The target was a DUF1493 family protein from Serratia. Its site combined helices and loops from the beginning, middle and end of the chain, mixing charged side chains with hydrophobic ones.

Target sequence: MDDIDNAVFKLIQEHSPYGDKRPITKETDFRSDLRMIWEDVNDMMGEYFEKFHIEPGEYELVTYFPKQQPLRPILHLFGVAKAEPPPKLTAGMLVESAKAGRWLY

Starting binder, a nanobody (VHH): QVQLQESGGGLVQSGGSLRLSCAASRNIYIIKSWGWYRQAPGNQRELVASISSDGTKLYVDSVKGRFTISRDIAENTVYLQMNSLNPEDTAVYYCKGSLRIGGKLEFYWGKGTQVTVSS

The predicted pose of the binder on its target:
Amino acid sequence: MDDIDNAVFKLIQEHSPYGDKRPITKETDFRSDLRMIWEDVNDMMGEYFEKFHIEPGEYELVTYFPKQQPLRPILHLFGVAKAEPPPKLTAGMLVESAKAGRWLY
Amino acid sequence: QVQLQESGGGLVQSGGSLRLSCAASRNIYIIKSWGWYRQAPGNQRELVASISSDGTKLYVDSVKGRFTISRDIAENTVYLQMNSLNPEDTAVYYCKGSLRIGGKLEFYWGKGTQVTVSS
């Protein structure tokens, strides 16, 4: 694991509610594995872009952490809408974008 | 606007050394955060080394121990010392500077300098 991997994982651990008690891997998903909420991820991503000098491009946190849709369960019941689950935001995505110097996703 | 200019590229034998420099034009902003990237033909541009505003240095594994990033804040300049070069280091090398202006990250790229390592 190179210096970039380790530095990104360290930043993630500094924002993780689990600290160093849960190791970070490239497959670590911030929502499901670390149970992070929108505000925590937003703060972490801001520090990430600055620390690693990453051009954010078209990055938007809402892509990965969409706002609550309280009618979605009702719409599914009536067959009106099938919502795709939001894409995962993972530590591996952060590592690869840091190596590129720009957001890849 | 800020313009970055690389120098020090060229042709070198395998096992040789080169020192790249990148200077920002005179301006009101001092760049403390820098990166070096490289792009070989047919490949995506990739990070080689970076130095953060606090002076923390990062290297990719393929260059760690061989390359050293450093900066001169007073001269608004970043350097890359490249030792023990091999043909896989052949690429166009770009410097990148960044700083926060009014709460927004600003990024500046150099035009690139060719490094060619012959076997």
């Amino acid at each position: 694991m190179d210096d970039i991997d380790n530095a990104v994982f360290k930043l993630i651990q500094e924002h993780s509610p689990y600290g160093d008690k849960r190791p970070i891997t490239k497959e670590t998903d911030f929502r499901s594995d670390l149970r992070m909420i929108w505000e925590d991820v937003n703060d972490m991503m801001g520090e990430y872009f600055e620390k690693f000098h990453i051009e954010p491009g078209e990055y938007e946190l809402v892509t990965y952490f969409p706002k609550q849709q309280p009618l979605r369960p009702i719409l599914h019941l009536f067959g009106v809408a099938k919502a795709e689950p939001p894409p995962k935001l993972t530590a591996g995505m952060l590592v690869e974008s840091a190596k590129a110097g720009r957001w890849l996703y | 606007q800020v313009q970055l200019q690389e120098s020090g590229g060229g042709l070198v034998q395998s096992g040789g050394s080169l020192r790249l420099s990148c200077a920002a034009s005179r301006n009101i902003y001092i760049i403390k955060s820098w990166g070096w990237y490289r792009q070989a033909p047919g490949n995506q541009r990739e990070l080689v080394a970076s130095i953060s505003s606090d002076g923390t240095k990062l290297y990719v594994d393929s260059v760690k121990g061989r390359f050293t990033i450093s900066r001169d804040i007073a001269e608004n300049t970043v350097y890359l010392q490249m030792n023990s070069l091999n043909p896989e280091d052949t690429a166009v090398y770009y410097c990148k500077g960044s700083l926060r202006i009014g709460g927004k990250l600003e990024f500046y790229w150099g035009k690139g300098t060719q490094v060619t390592v012959s076997s």

All structures and binding outcomes here were predicted, not measured. Numbering runs sequentially along each chain and follows no antibody scheme. Each candidate was built on, and compared with, the best design so far, called the template.

The first candidate was p.Ser50Gly/p.Leu105Phe. Binder Ser50 in CDR2 had grazed target His53, while Leu105 in CDR3 had rested against target Phe49 and Glu50. Introducing the pair was predicted to lower binding sharply. No reliable complex emerged, so there were no new contacts to interpret, and neither change could be singled out.

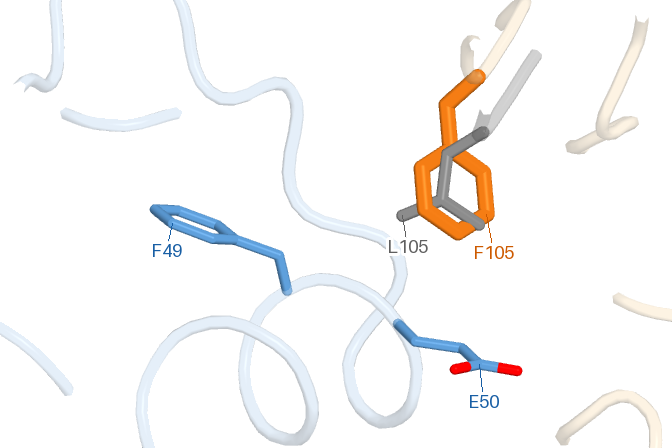
The p.Leu105Phe change beside target Phe49 and Glu50, with the old side chain gray, the new one orange and target residues blue. Dashes in these pictures mark polar contacts in a single prediction; the text goes by what most predictions agree on, which may be fewer bonds.

The p.Phe107Leu change replaced a CDR3 ring that lay across target His53, Ile54, Glu55 and Pro56. The takeaway was that predicted binding deteriorated greatly. The binder could not be placed with confidence, suggesting that this template depended on the ring's broad coverage.

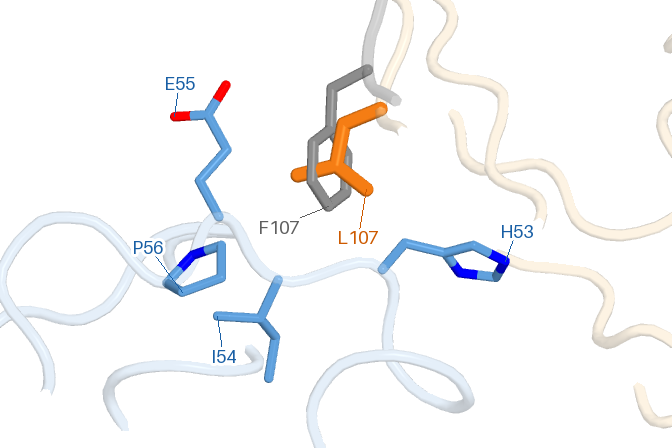
The p.Phe107Leu change with target His53 through Pro56.

In p.Leu58Ser/p.Lys96Arg, the original CDR2 leucine had touched target Asp3, Ala7 and Phe52. The CDR3 lysine had formed a salt bridge with target Glu55 and hydrogen bonds to the backbone of target His53 and Gly101. In silico, affinity declined steeply, with no dependable pose. Serine may have sacrificed hydrophobic packing, or arginine's wider tip may have fitted poorly despite keeping the charge.

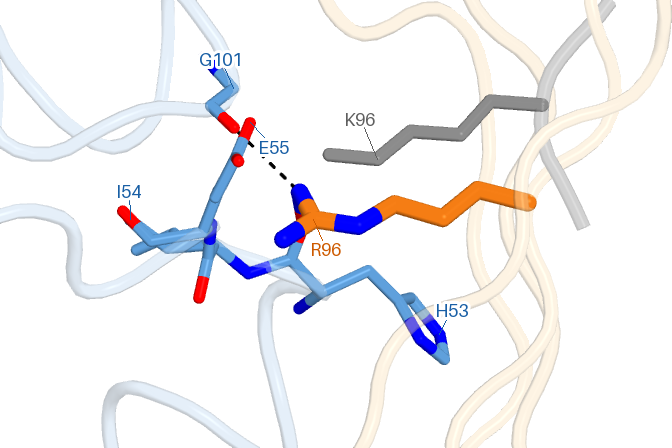
The p.Lys96Arg change among target His53, Ile54, Glu55 and Gly101.

Next came p.Tyr59Glu/p.Arg100Asn. Tyr59 in CDR2 had brushed target Asp3 and Ile4, and Arg100 in CDR3 had made a salt bridge with target Glu50. Introducing both was expected to lower binding, and the pose became uncertain. Placing an acid near target Asp3 and removing a charge pair were both plausible causes.

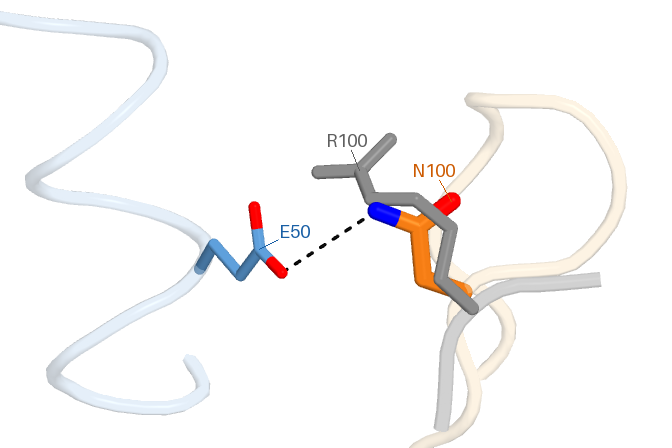
The p.Arg100Asn change beside target Glu50.

The p.Thr56Glu change altered a CDR2 residue that had no consistent contact with the target. Here, modelled binding improved, and the candidate became the template. The new glutamate formed a salt bridge with target Lys51, while binder Ser52 lost its hydrogen bond to that lysine's backbone. The longer, charged side chain apparently reached a partner that threonine could not.

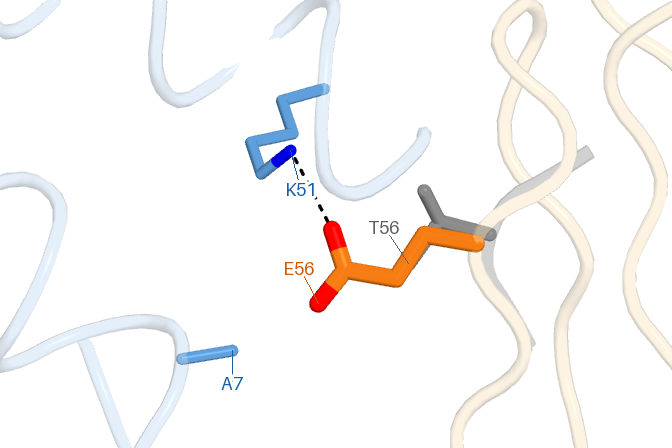
The p.Thr56Glu change with target Ala7 and Lys51.

On this template, p.Ser33Asp/p.Tyr59Gln replaced a CDR1 serine that touched and hydrogen-bonded to target His53, and a tyrosine whose backbone bonded to target Asp3. Computed affinity fell far below the template's, without a trustworthy complex. Aspartate may have been costly to bury near an already acidic stretch of the target, although the two changes were not separated.

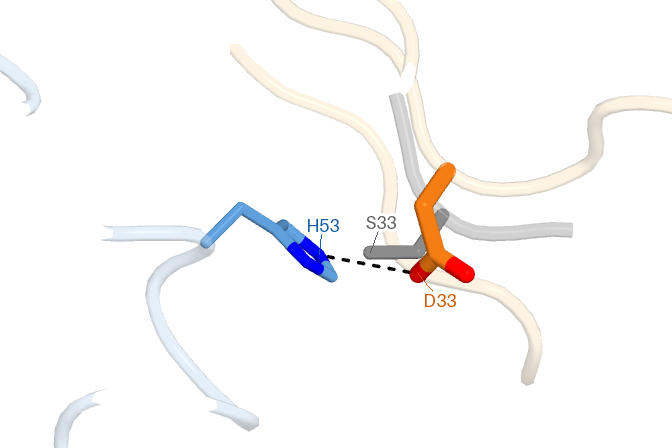
The p.Ser33Asp change beside target His53.

The p.Glu56Gln candidate exchanged the acid paired with target Lys51 for an amide of similar size. Introducing it lowered predicted binding. Gln56 still reached the lysine, but through a neutral hydrogen bond. This close comparison suggested that the charge mattered beyond length alone, and Glu56 stayed.

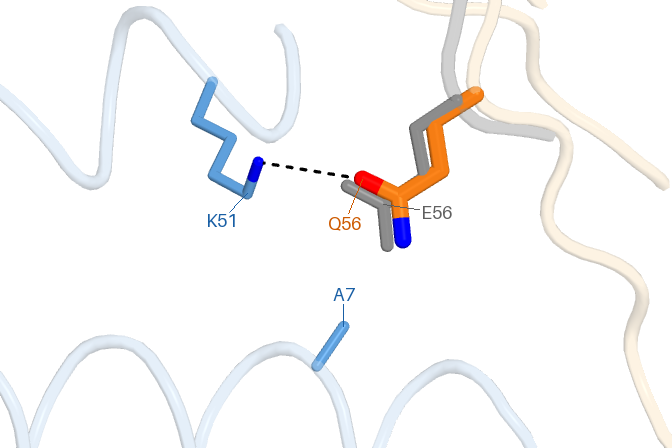
The p.Glu56Gln change with target Ala7 and Lys51.

Two aromatic rings entered with p.Ser52Phe/p.Arg100Tyr. Ser52 in CDR2 had lightly touched target Lys51 and His53, and Arg100 had paired with target Glu50. The takeaway was a large deterioration in predicted binding. No convincing pose remained, perhaps because a ring crowded the interface or because the salt bridge was gone.

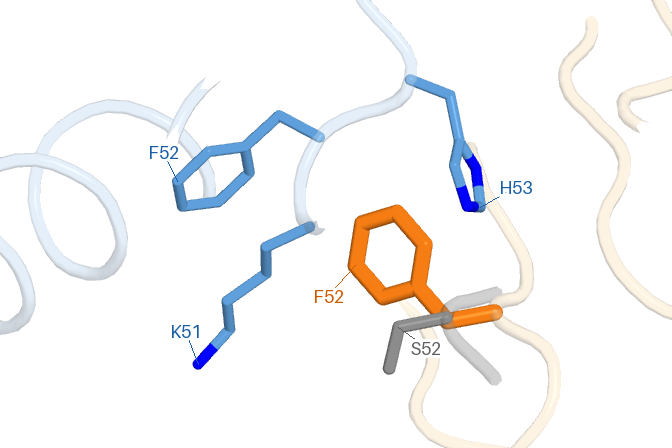
The p.Ser52Phe change near target Lys51, Phe52 and His53.

The p.Phe107Tyr change added a hydroxyl to the ring covering target His53 through Pro56. In silico, affinity dropped markedly, and the binder's placement became unreliable. The hydroxyl may have lacked room or a partner, since a buried polar group generally needs a hydrogen bond to replace those it made with water.

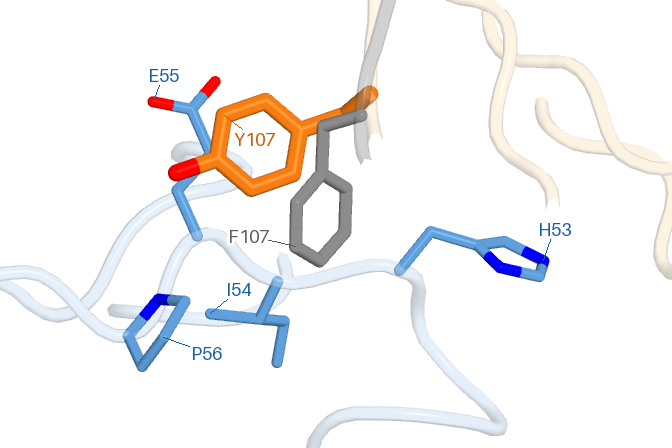
The p.Phe107Tyr change with target His53 through Pro56.

With p.Ser52Lys, the binder serine skimming target Lys51 and His53 was changed alone. Introducing lysine was predicted to weaken binding greatly and gave no credible complex. A long, positive side chain could have crowded this spot and repelled target Lys51.

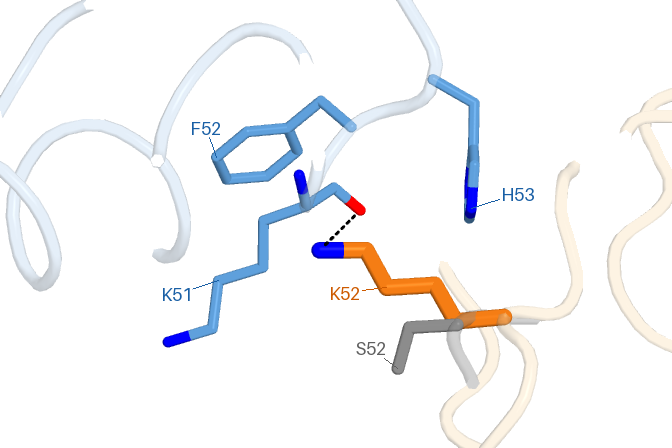
The p.Ser52Lys change near target Lys51, Phe52 and His53.

The p.Arg100Thr/p.Phe107Leu candidate replaced both the arginine paired with target Glu50 and the ring spanning target His53 through Pro56. Here, predicted binding improved greatly, and both changes entered the template. Thr100 hydrogen-bonded to target Glu50 through its backbone and its side chain, while Leu107 lay against target His53 and Glu55. In CDR1, Lys32 gained contact with target Glu50, and Ser33 traded its bond to target His53 for packing and a backbone bond at target Lys51. Binder Leu47 and Asp61 lost their packing against target Lys99 and Asp2, respectively.

Leu107 alone had fared very poorly on the starting design, so its effect apparently depended on context. Shortening both CDR3 side chains, with Glu56 now present, may have let the binder settle differently.

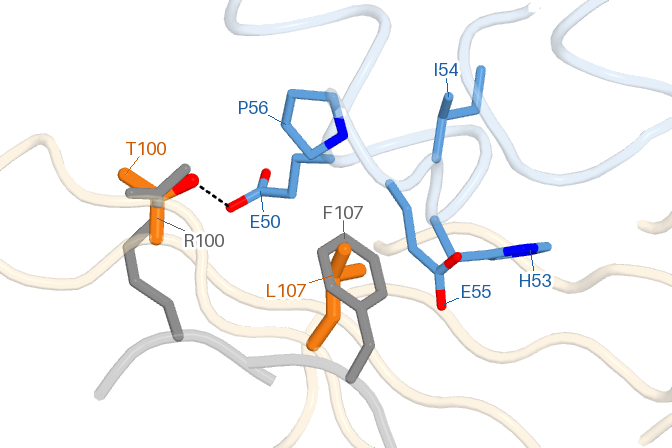
The p.Arg100Thr/p.Phe107Leu changes with target Glu50 and His53 through Pro56.

The p.Thr100Ile change kept the branching but removed the hydroxyl that bonded to target Glu50. Computed affinity declined drastically relative to the template, and no pose could be trusted. A larger, nonpolar side chain probably suited the carboxylate poorly, which supported a role for threonine's hydroxyl.

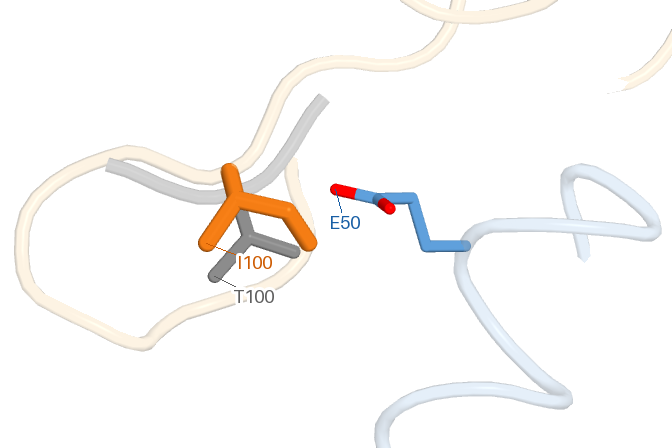
The p.Thr100Ile variant laid onto the template's pose, beside target Glu50.

In p.Ser98Arg, the original CDR3 serine had nestled against target Glu50 and His53 and bonded to the former's backbone. Introducing arginine was expected to reduce binding severely, and the complex was left undefined. Its bulk likely outweighed any attraction to the nearby acid.

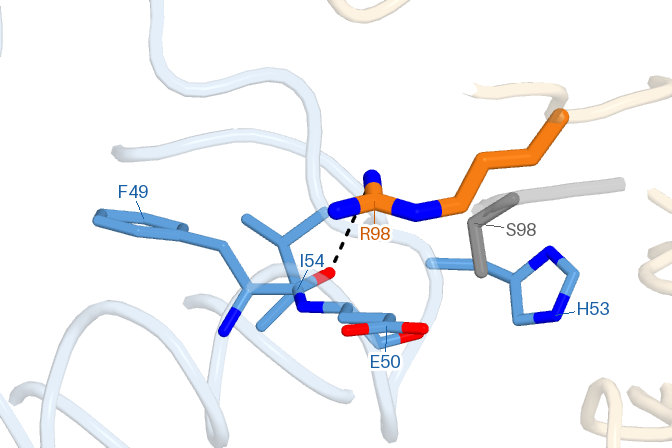
The p.Ser98Arg change among target Phe49, Glu50, His53 and Ile54.

The p.Leu58Pro/p.Leu99Gly candidate replaced two leucines. Leu58 had contacted target Asp3, Ile4, Ala7 and Phe52, whereas Leu99 in CDR3 had only grazed target Glu50. The takeaway was improved predicted binding, and both changes were carried forward. Pro58 kept the contacts other than target Phe52, and Gly99 remained peripheral. In the binder's framework, Tyr37 gained a hydrogen bond to the backbone of target Phe52, Gln44 gained one to target Arg102, and Leu47 again packed against target Lys99. Binder Ser52 lost a bond to target Lys51. The local contacts did not explain the gain, though altered backbone flexibility may have helped seat the framework.

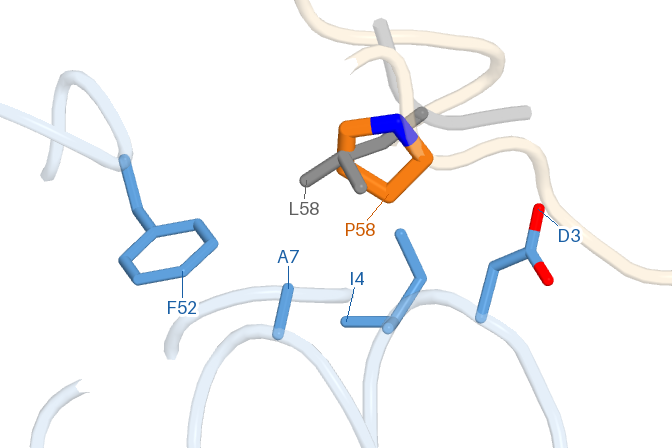
The p.Leu58Pro change with target Asp3, Ile4, Ala7 and Phe52.

The p.Gly35Ser/p.Ser98Thr candidate slightly enlarged two residues. Gly35 in CDR1 had made glancing contact with target His53, and Ser98 had touched that histidine while bonding to the backbone of target Glu50. In silico, affinity fell steeply, with no reliable pose. Space near the histidine may have been too tight for one or both additions.

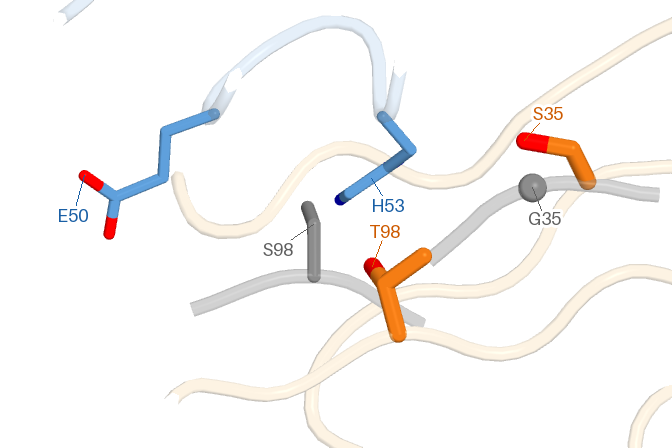
The p.Gly35Ser/p.Ser98Thr changes with target Glu50 and His53.

The p.Ser98Asp change put an acid in place of the same serine lying against target Glu50 and His53. Introducing it sharply lowered predicted binding and left the pose uncertain. Charged aspartate could not donate serine's hydrogen bond and may have repelled target Glu50. Since arginine had also fared poorly, a small hydroxyl side chain seemed to suit this position better than either charge.

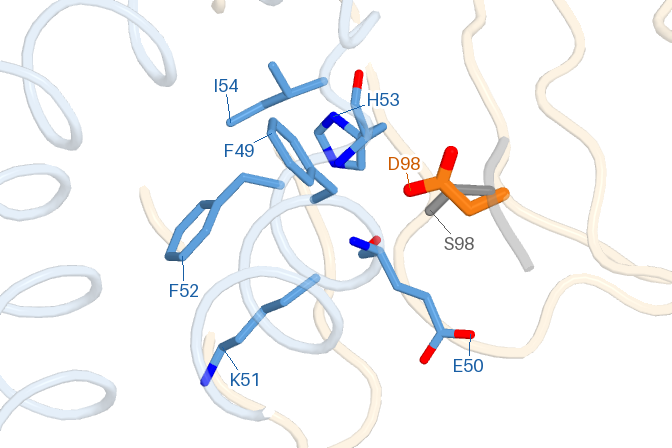
The p.Ser98Asp variant laid onto the template's pose, with target Phe49 through Ile54.

The best design overall carried p.Thr56Glu/p.Leu58Pro/p.Leu99Gly/p.Arg100Thr/p.Phe107Leu. It had a confidently modelled interface and was predicted to bind far better than the starting nanobody.

Final sequence: QVQLQESGGGLVQSGGSLRLSCAASRNIYIIKSWGWYRQAPGNQRELVASISSDGEKPYVDSVKGRFTISRDIAENTVYLQMNSLNPEDTAVYYCKGSGTIGGKLELYWGKGTQVTVSS

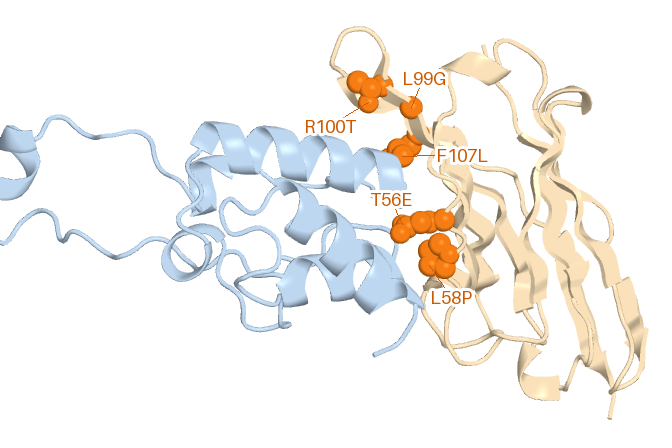
The whole final complex, with the target pale blue, the binder pale orange and side chains that differ from the start as orange spheres.

Taken together, the predictions favored a binder that fitted closely around target Glu50 through Pro56. Target Glu50 was best met by the small hydroxyl residues Ser98 and Thr100, and target Lys51 by the binder's acids Asp54 and Glu56. Binder Lys96 and Trp109 supplied a positive charge and a hydrogen bond to target Glu55, while Tyr37 and Ser50 bonded to target His53. Binder Leu105 and Leu107 provided hydrophobic packing along this stretch, although Leu107 was favored only in designs that also had Thr100 and Glu56. At the target's N-terminal helix, binder Leu47 and Pro58 offered nonpolar surface, and Lys64 paired with target Asp3.

The predictions disfavored bulky side chains at binder positions 52 and 98, an acid at 98, loss of the charge at 56, isoleucine at 100 and tyrosine at 107. The changes at binder positions 33, 35, 50, 59, 96 and 105 were tried only in pairs, so the evidence against each was weaker. Broadly, the favored pattern was small polar side chains where the surfaces met closely, with complementary charges where there was room to reach a partner.